# Interface mutations in a minibinder against a Pseudomonadota regulator

The target is a regulator protein from Pseudomonadota, and the surface covered by the binder spans a glycine-containing loop near the N terminus, an acidic loop leading into a β-strand, and a helix bearing both nonpolar and polar side chains. The binder is an 83-residue miniprotein. Every structure described here, like every gain, loss or absence of change in binding, is a computed estimate and not a measurement.

Target sequence: MAAYQFDDRNTRWNTLGGFQHLAYSILNIDEARLTADVLFKFAANQKIALHRHMALNNTFVIQGEHRLYEPDGRLKEVRPVGSYTSSPANPAPHREGGGDQDVVILFSIRGNDGVLYEVLDDDQNTIATISMQDLAALYQLQQEQARSTTVTATSS

Starting binder sequence: MLEKLEELTYEKGKFKARLEVSGSLGDKSYLVSYVIYKKRKNNKKYLGAKFWVIRKDDPKVKEKIEEIKKEAKEKFKEIVKKQ

In the starting complex, the binder's fourth strand pairs with the target's strand at Ile127, while its third strand and the preceding loop reach the target's helix around Leu141 and Glu144. Each design is made from, and compared with, the working design, meaning the best so far. Initially this is the starting sequence.

## p.Phe51Lys

The predicted effect of p.Phe51Lys is to reduce binding sharply. Phe51, on the binder's fourth strand, rests against target Leu16, Asp134 and Leu138, whereas the lysine variant has no reliably modelled complex. A charged amine is probably a poor substitute for a ring between leucines, even with an aspartate nearby. Phe51 stays.

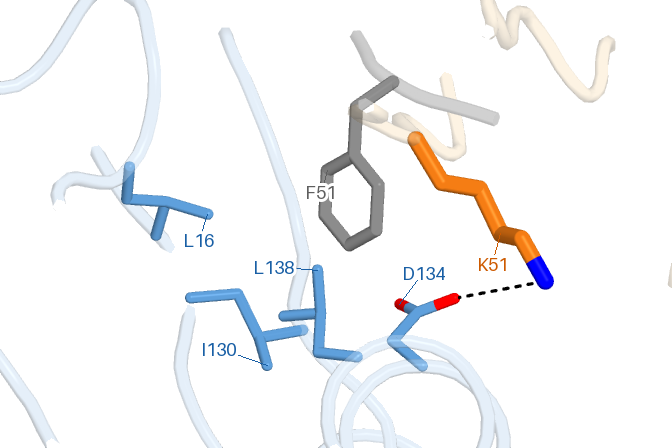
The p.Phe51Lys site, with the old side chain in gray, the new one in orange, and target Leu16, Ile130, Asp134 and Leu138 in blue. These views use one predicted model apiece and draw its polar contacts as dashes; the description keeps to bonds found in a majority of the models.

## p.Leu47Trp

The effect of p.Leu47Trp on computed binding is negative. Leu47, also on the fourth strand, only grazes target Ile127, and tryptophan adds merely a glancing contact with Asp121. The binder shifts, gaining a backbone hydrogen bond from its Leu25 to target Gln145 but losing the packing of its Leu2 against that residue. The indole seems to displace the binder without finding a pocket, and it is not kept.

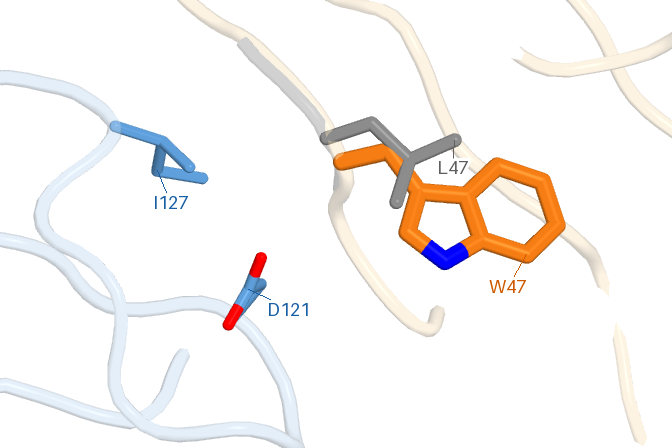
The p.Leu47Trp site beside target Asp121 and Ile127.

## p.Ala49Ile

By the model's reckoning, the p.Ala49Ile variant is a stronger binder than the working design. Ala49, on the fourth strand, lies against target Phe19 and shares a main-chain hydrogen bond with Ile127. Isoleucine preserves both and also reaches target Gly18, while binder Lys45 gains a salt bridge to target Asp123. In this background, the fuller packing, the new ion pair or both may account for the gain. Ile49 is carried forward.

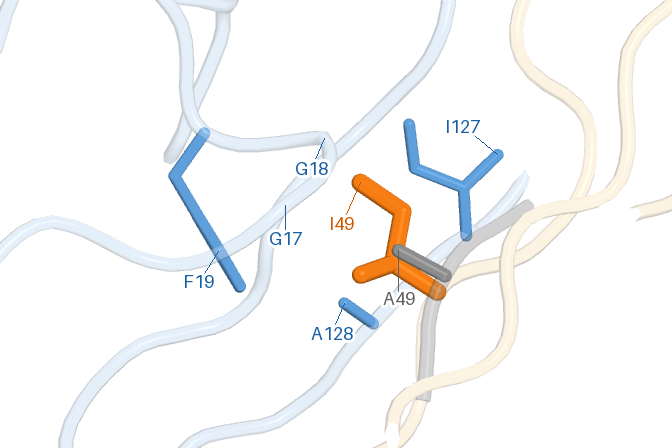
The p.Ala49Ile site with target Gly17, Gly18, Phe19, Ile127 and Ala128.

## p.Ile49Pro

Predicted affinity after p.Ile49Pro stands far below that of the working design. No dependable binding mode emerges. Proline lacks an amide hydrogen and fits poorly in a β-strand, so it plausibly disrupts the backbone pairing that Ile49 makes with target Ile127. Isoleucine is retained.

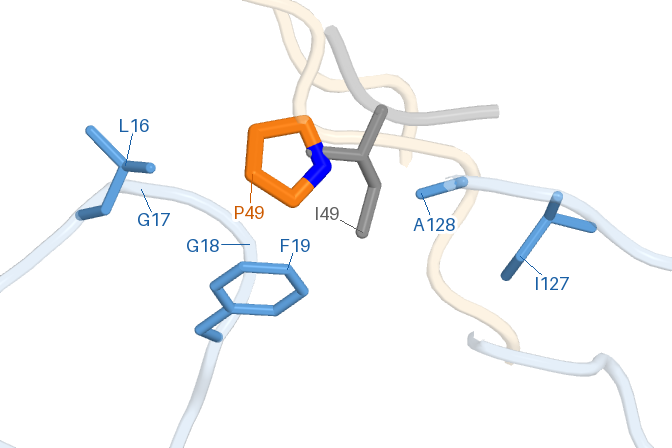
The p.Ile49Pro site with target Leu16 to Phe19, Ile127 and Ala128.

## p.Leu31Ile

Set against the working design, the p.Leu31Ile variant shows greatly inferior modelled binding. Leu31, on the third strand, bridges target Leu16 and Leu141, but with its isomer the binder cannot be placed with confidence. Since both residues are hydrophobic, shape is the likely cause: branching at the β-carbon moves bulk toward the backbone. Leu31 stays.

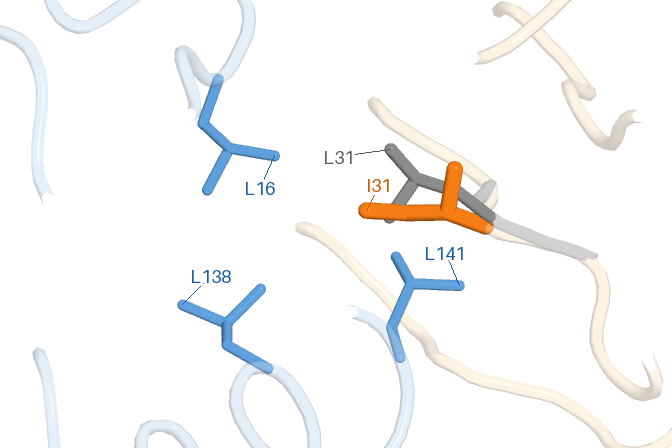
The p.Leu31Ile site among target Leu16, Leu138 and Leu141.

## p.Lys28Arg and p.Phe51Met

Together, p.Lys28Arg and p.Phe51Met greatly reduce predicted binding. In the loop before the third strand, arginine reproduces the lysine's contacts with target Glu144. Met51 still meets target Leu16 and Asp134 but loses Ile130 and Leu138, both covered by the ring in the working design, and binder Leu31 parts from target Leu16. The contacts point to position 51, although this pair alone cannot separate the mutations. Neither is kept.

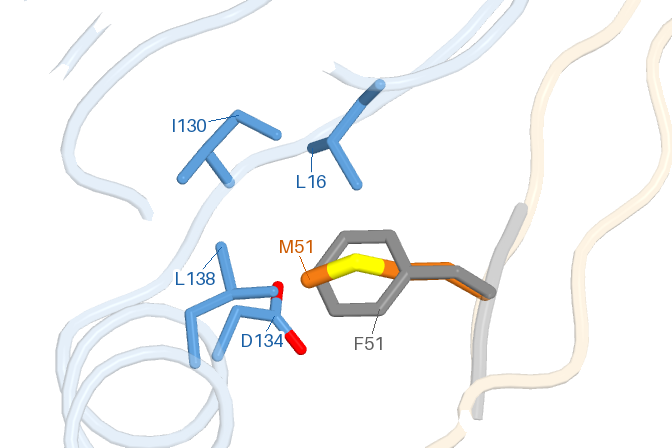
The p.Phe51Met site with target Leu16, Ile130, Asp134 and Leu138.

## p.Phe51Arg

The computed effect of p.Phe51Arg on binding is strongly negative. As with lysine, no trustworthy complex is obtained. The guanidinium group is planar, like the ring it replaces, but its charge presumably suits target Leu16, Ile130 and Leu138 poorly. The working design is unchanged.

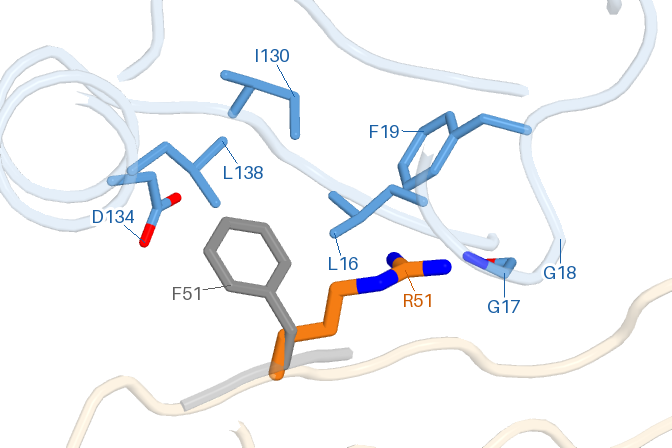
The p.Phe51Arg variant laid onto the earlier design's pose, with target Leu16 to Phe19, Ile130, Asp134 and Leu138.

## p.Lys28Arg

In the model, p.Lys28Arg alone gives about as good a binder as the working design. Either residue leans on target Glu144, forms a backbone hydrogen bond to it, and sits near the like charge of target Arg147. This neutrality implicates methionine in the loss seen with the earlier double mutant. Lys28 remains.

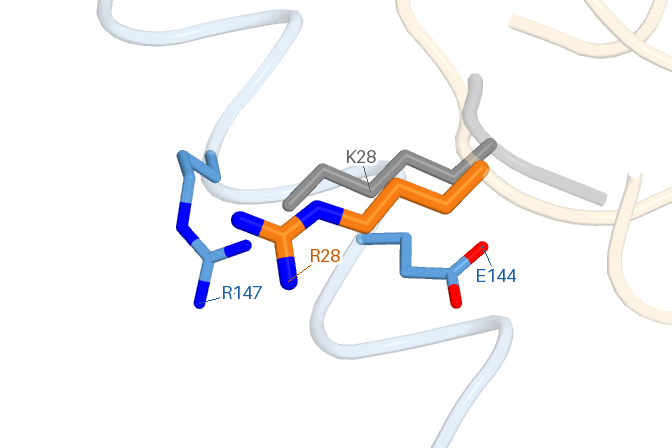
The p.Lys28Arg site near target Glu144 and Arg147.

## p.Ser33Glu

Expected affinity after p.Ser33Glu stands above that of the working design. Ser33, on the third strand, makes no persistent contact with the target. Glutamate extends across target Leu16 and hydrogen-bonds to the backbone of Gly17. Its length probably lets the methylene groups pack while the carboxylate meets a main chain that glycine leaves accessible. Glu33 joins Ile49 in the working design.

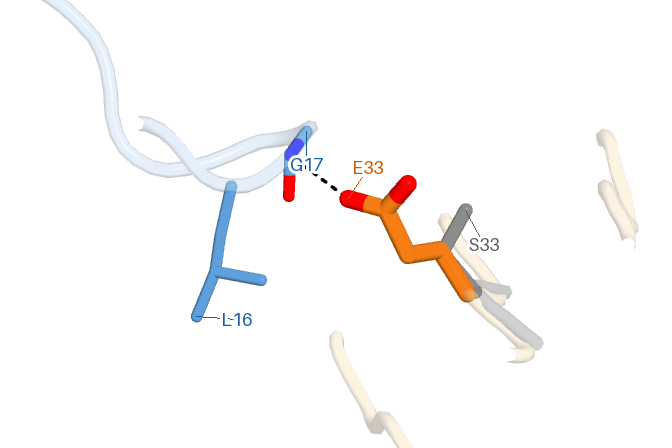
The p.Ser33Glu site beside target Leu16 and Gly17.

## p.Glu33Leu and p.Phe51Trp

When the variant carrying p.Glu33Leu and p.Phe51Trp is set against the working design, its predicted binding is inferior. Leu33 lies against target Leu16 and Gly17 but cannot make the glutamate's hydrogen bond. Trp51 keeps the phenylalanine's partners, adds target Phe19 and hydrogen-bonds to the backbone of Asp134. The lost bond at position 33 or the extra bulk at 51 could outweigh these additions, but neither mutation is tested alone. Both are set aside.

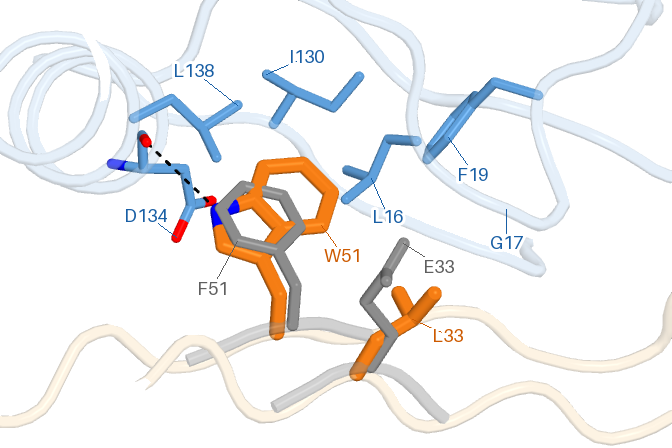
The p.Glu33Leu and p.Phe51Trp sites with target Leu16, Gly17, Phe19, Ile130, Asp134 and Leu138.

## p.Lys28Tyr

The p.Lys28Tyr mutation does essentially nothing to modelled binding. Tyrosine maintains the packing and backbone hydrogen bond with target Glu144 and removes the positive charge near Arg147. That repulsion therefore appears minor, and the contact seems to depend little on side-chain identity. Lysine is retained.

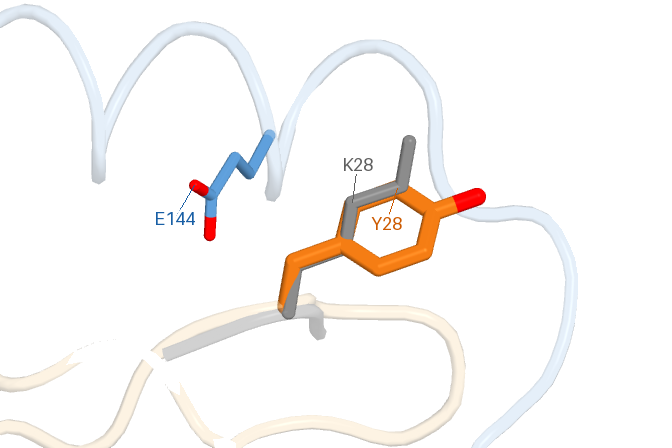
The p.Lys28Tyr site beside target Glu144.

## p.Arg55Leu

The effect of p.Arg55Leu on predicted binding is neutral. Arg55, on the fourth strand, forms a salt bridge with target Glu144, whereas leucine only brushes Gln140. The ion pair may be worth little because pairing charges also costs them some hydration. The mutation is not adopted.

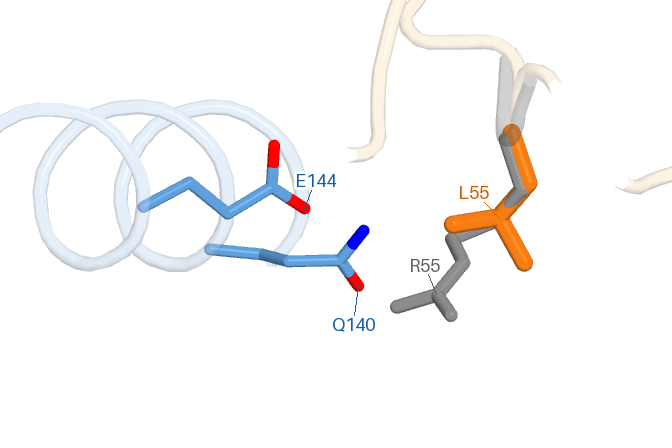
The p.Arg55Leu site with target Gln140 and Glu144.

## p.Met1Gln

By the model's reckoning, the p.Met1Gln variant binds about as well as the working design. The binder's N-terminal methionine has only marginal contact with target Arg12 and Gln145, and glutamine adds an equally faint approach to Trp13. The position appears peripheral, and Met1 stays.

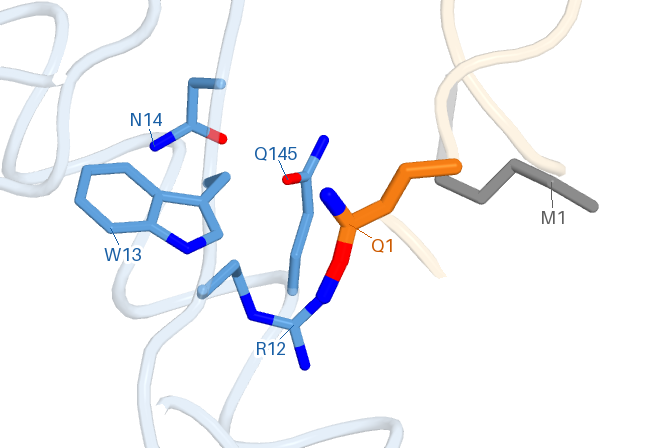
The p.Met1Gln site near target Arg12, Trp13, Asn14 and Gln145.

## p.Phe51Asn

Computed affinity after p.Phe51Asn falls far below that of the working design, and the binder's placement becomes uncertain. A short polar amide is unlikely to replace the ring's coverage of target Leu16, Ile130 and Leu138, which suggests that avoiding charge is not enough here. Phe51 is retained.

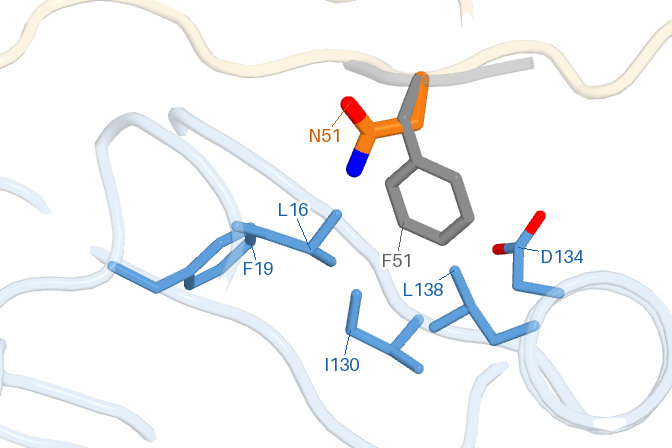
The p.Phe51Asn variant laid onto the earlier design's pose, with target Leu16, Phe19, Ile130, Asp134 and Leu138.

## p.Ile49Ala

Compared with the working design, the p.Ile49Ala reversion is practically indistinguishable in predicted binding. Alanine keeps the main-chain bond to target Ile127 but gives up packing against Gly18 and Phe19. Binder Lys45 loses its contact with target Asp121 and its salt bridge to Asp123, while binder Val35 now meets target Gly18. The earlier advantage of isoleucine thus seems to depend on context, perhaps because Glu33 and Val35 now hold the same target loop. Ile49 stays.

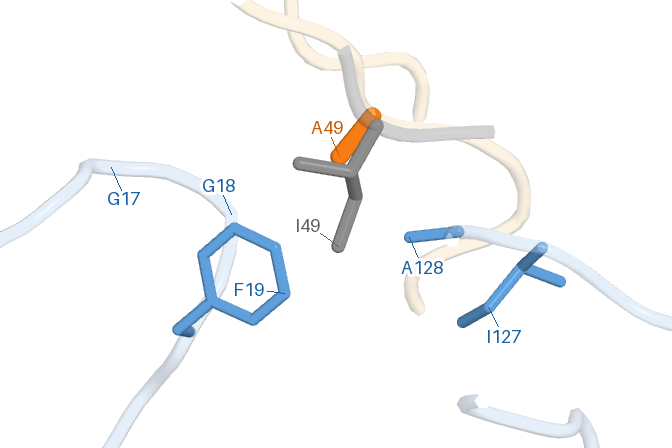
The p.Ile49Ala site with target Gly17, Gly18, Phe19, Ile127 and Ala128.

## p.Ile49His and p.Phe51Tyr

Combining p.Ile49His with p.Phe51Tyr severely reduces expected binding, and no credible complex is found. Both mutations bring polar groups to nonpolar contacts, by target Phe19 for position 49 and by Leu16, Ile130 and Leu138 for position 51. Either or both could be responsible, and neither is kept.

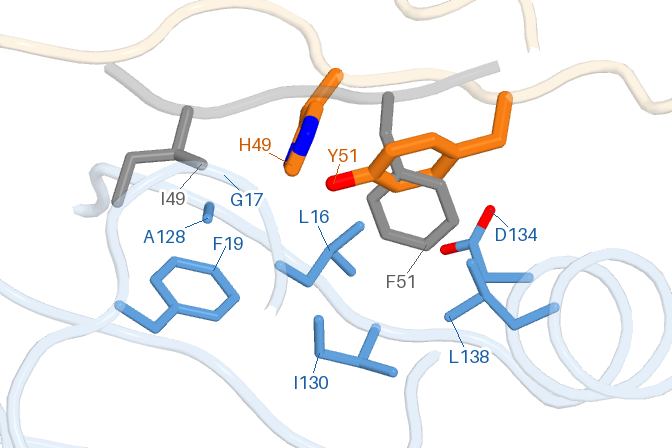
The p.Ile49His and p.Phe51Tyr sites with target Leu16, Gly17, Phe19, Ala128, Ile130, Asp134 and Leu138.

## p.Arg18Ile and p.Asp27Ala

The joint effect of p.Arg18Ile and p.Asp27Ala on predicted binding is positive. Binder position 18, on the second strand, has no lasting target contact with either residue. In the binder's loop, Asp27 skims target Glu144, Gln145 and Ser148, and alanine skims Leu141 and Glu144. These contacts do not explain the gain. Removing a negative charge near Glu144 might help, as might the strand preference of isoleucine, but neither mutation is isolated. Both are carried forward.

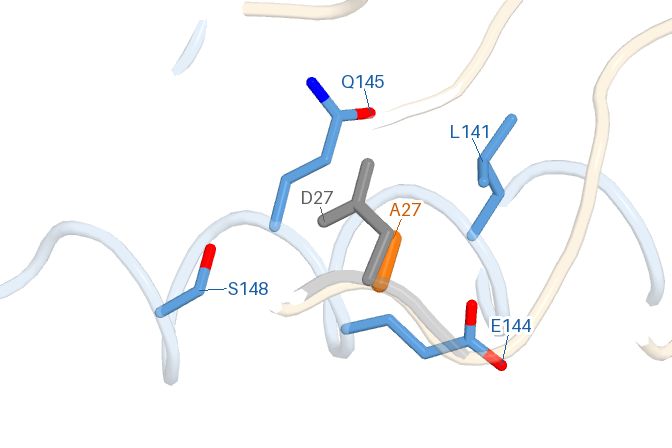
The p.Asp27Ala site with target Leu141, Glu144, Gln145 and Ser148.

## The resulting design and the target's preferences

The best design overall carries p.Arg18Ile, p.Asp27Ala, p.Ser33Glu and p.Ala49Ile. It is predicted to bind far better than the starting design, and its interface is modelled with confidence.

Final binder sequence: MLEKLEELTYEKGKFKAILEVSGSLGAKSYLVEYVIYKKRKNNKKYLGIKFWVIRKDDPKVKEKIEEIKKEAKEKFKEIVKKQ

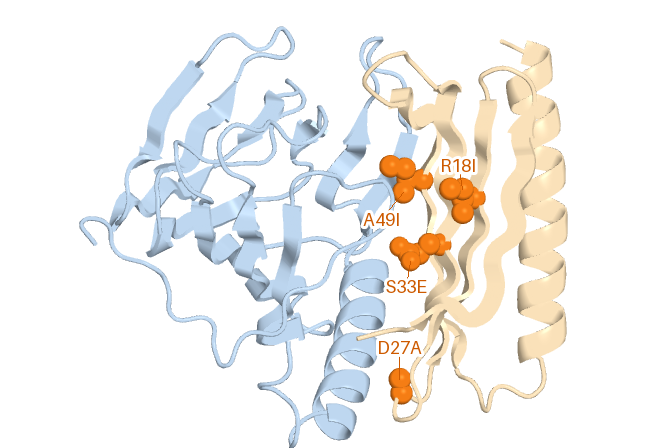
The whole final complex, with the target in pale blue, the binder in pale orange and the side chains that differ from the start as orange spheres.

The predictions favor a closely fitted hydrophobic centre, with binder Phe51 over target Leu16, Ile130, Asp134 and Leu138, and binder Leu31 between target Leu16 and Leu141. Beside it, they favor glutamate at position 33 to reach the backbone of target Gly17, and a nonpolar residue at 49 that preserves strand pairing with target Ile127. Isoleucine serves there, as does alanine once Glu33 is present. Binder Ile18 and Ala27 are favored as a pair, while positions 1, 28 and 55 tolerate the replacements examined.

The changes to avoid, by the same predictions, are charged or small polar residues at 51, and probably methionine too, along with isoleucine at 31, proline at 49 and tryptophan at 47. Tyrosine and tryptophan at 51 appear only in unfavorable double mutants, so phenylalanine remains the best-supported side chain for that nonpolar patch.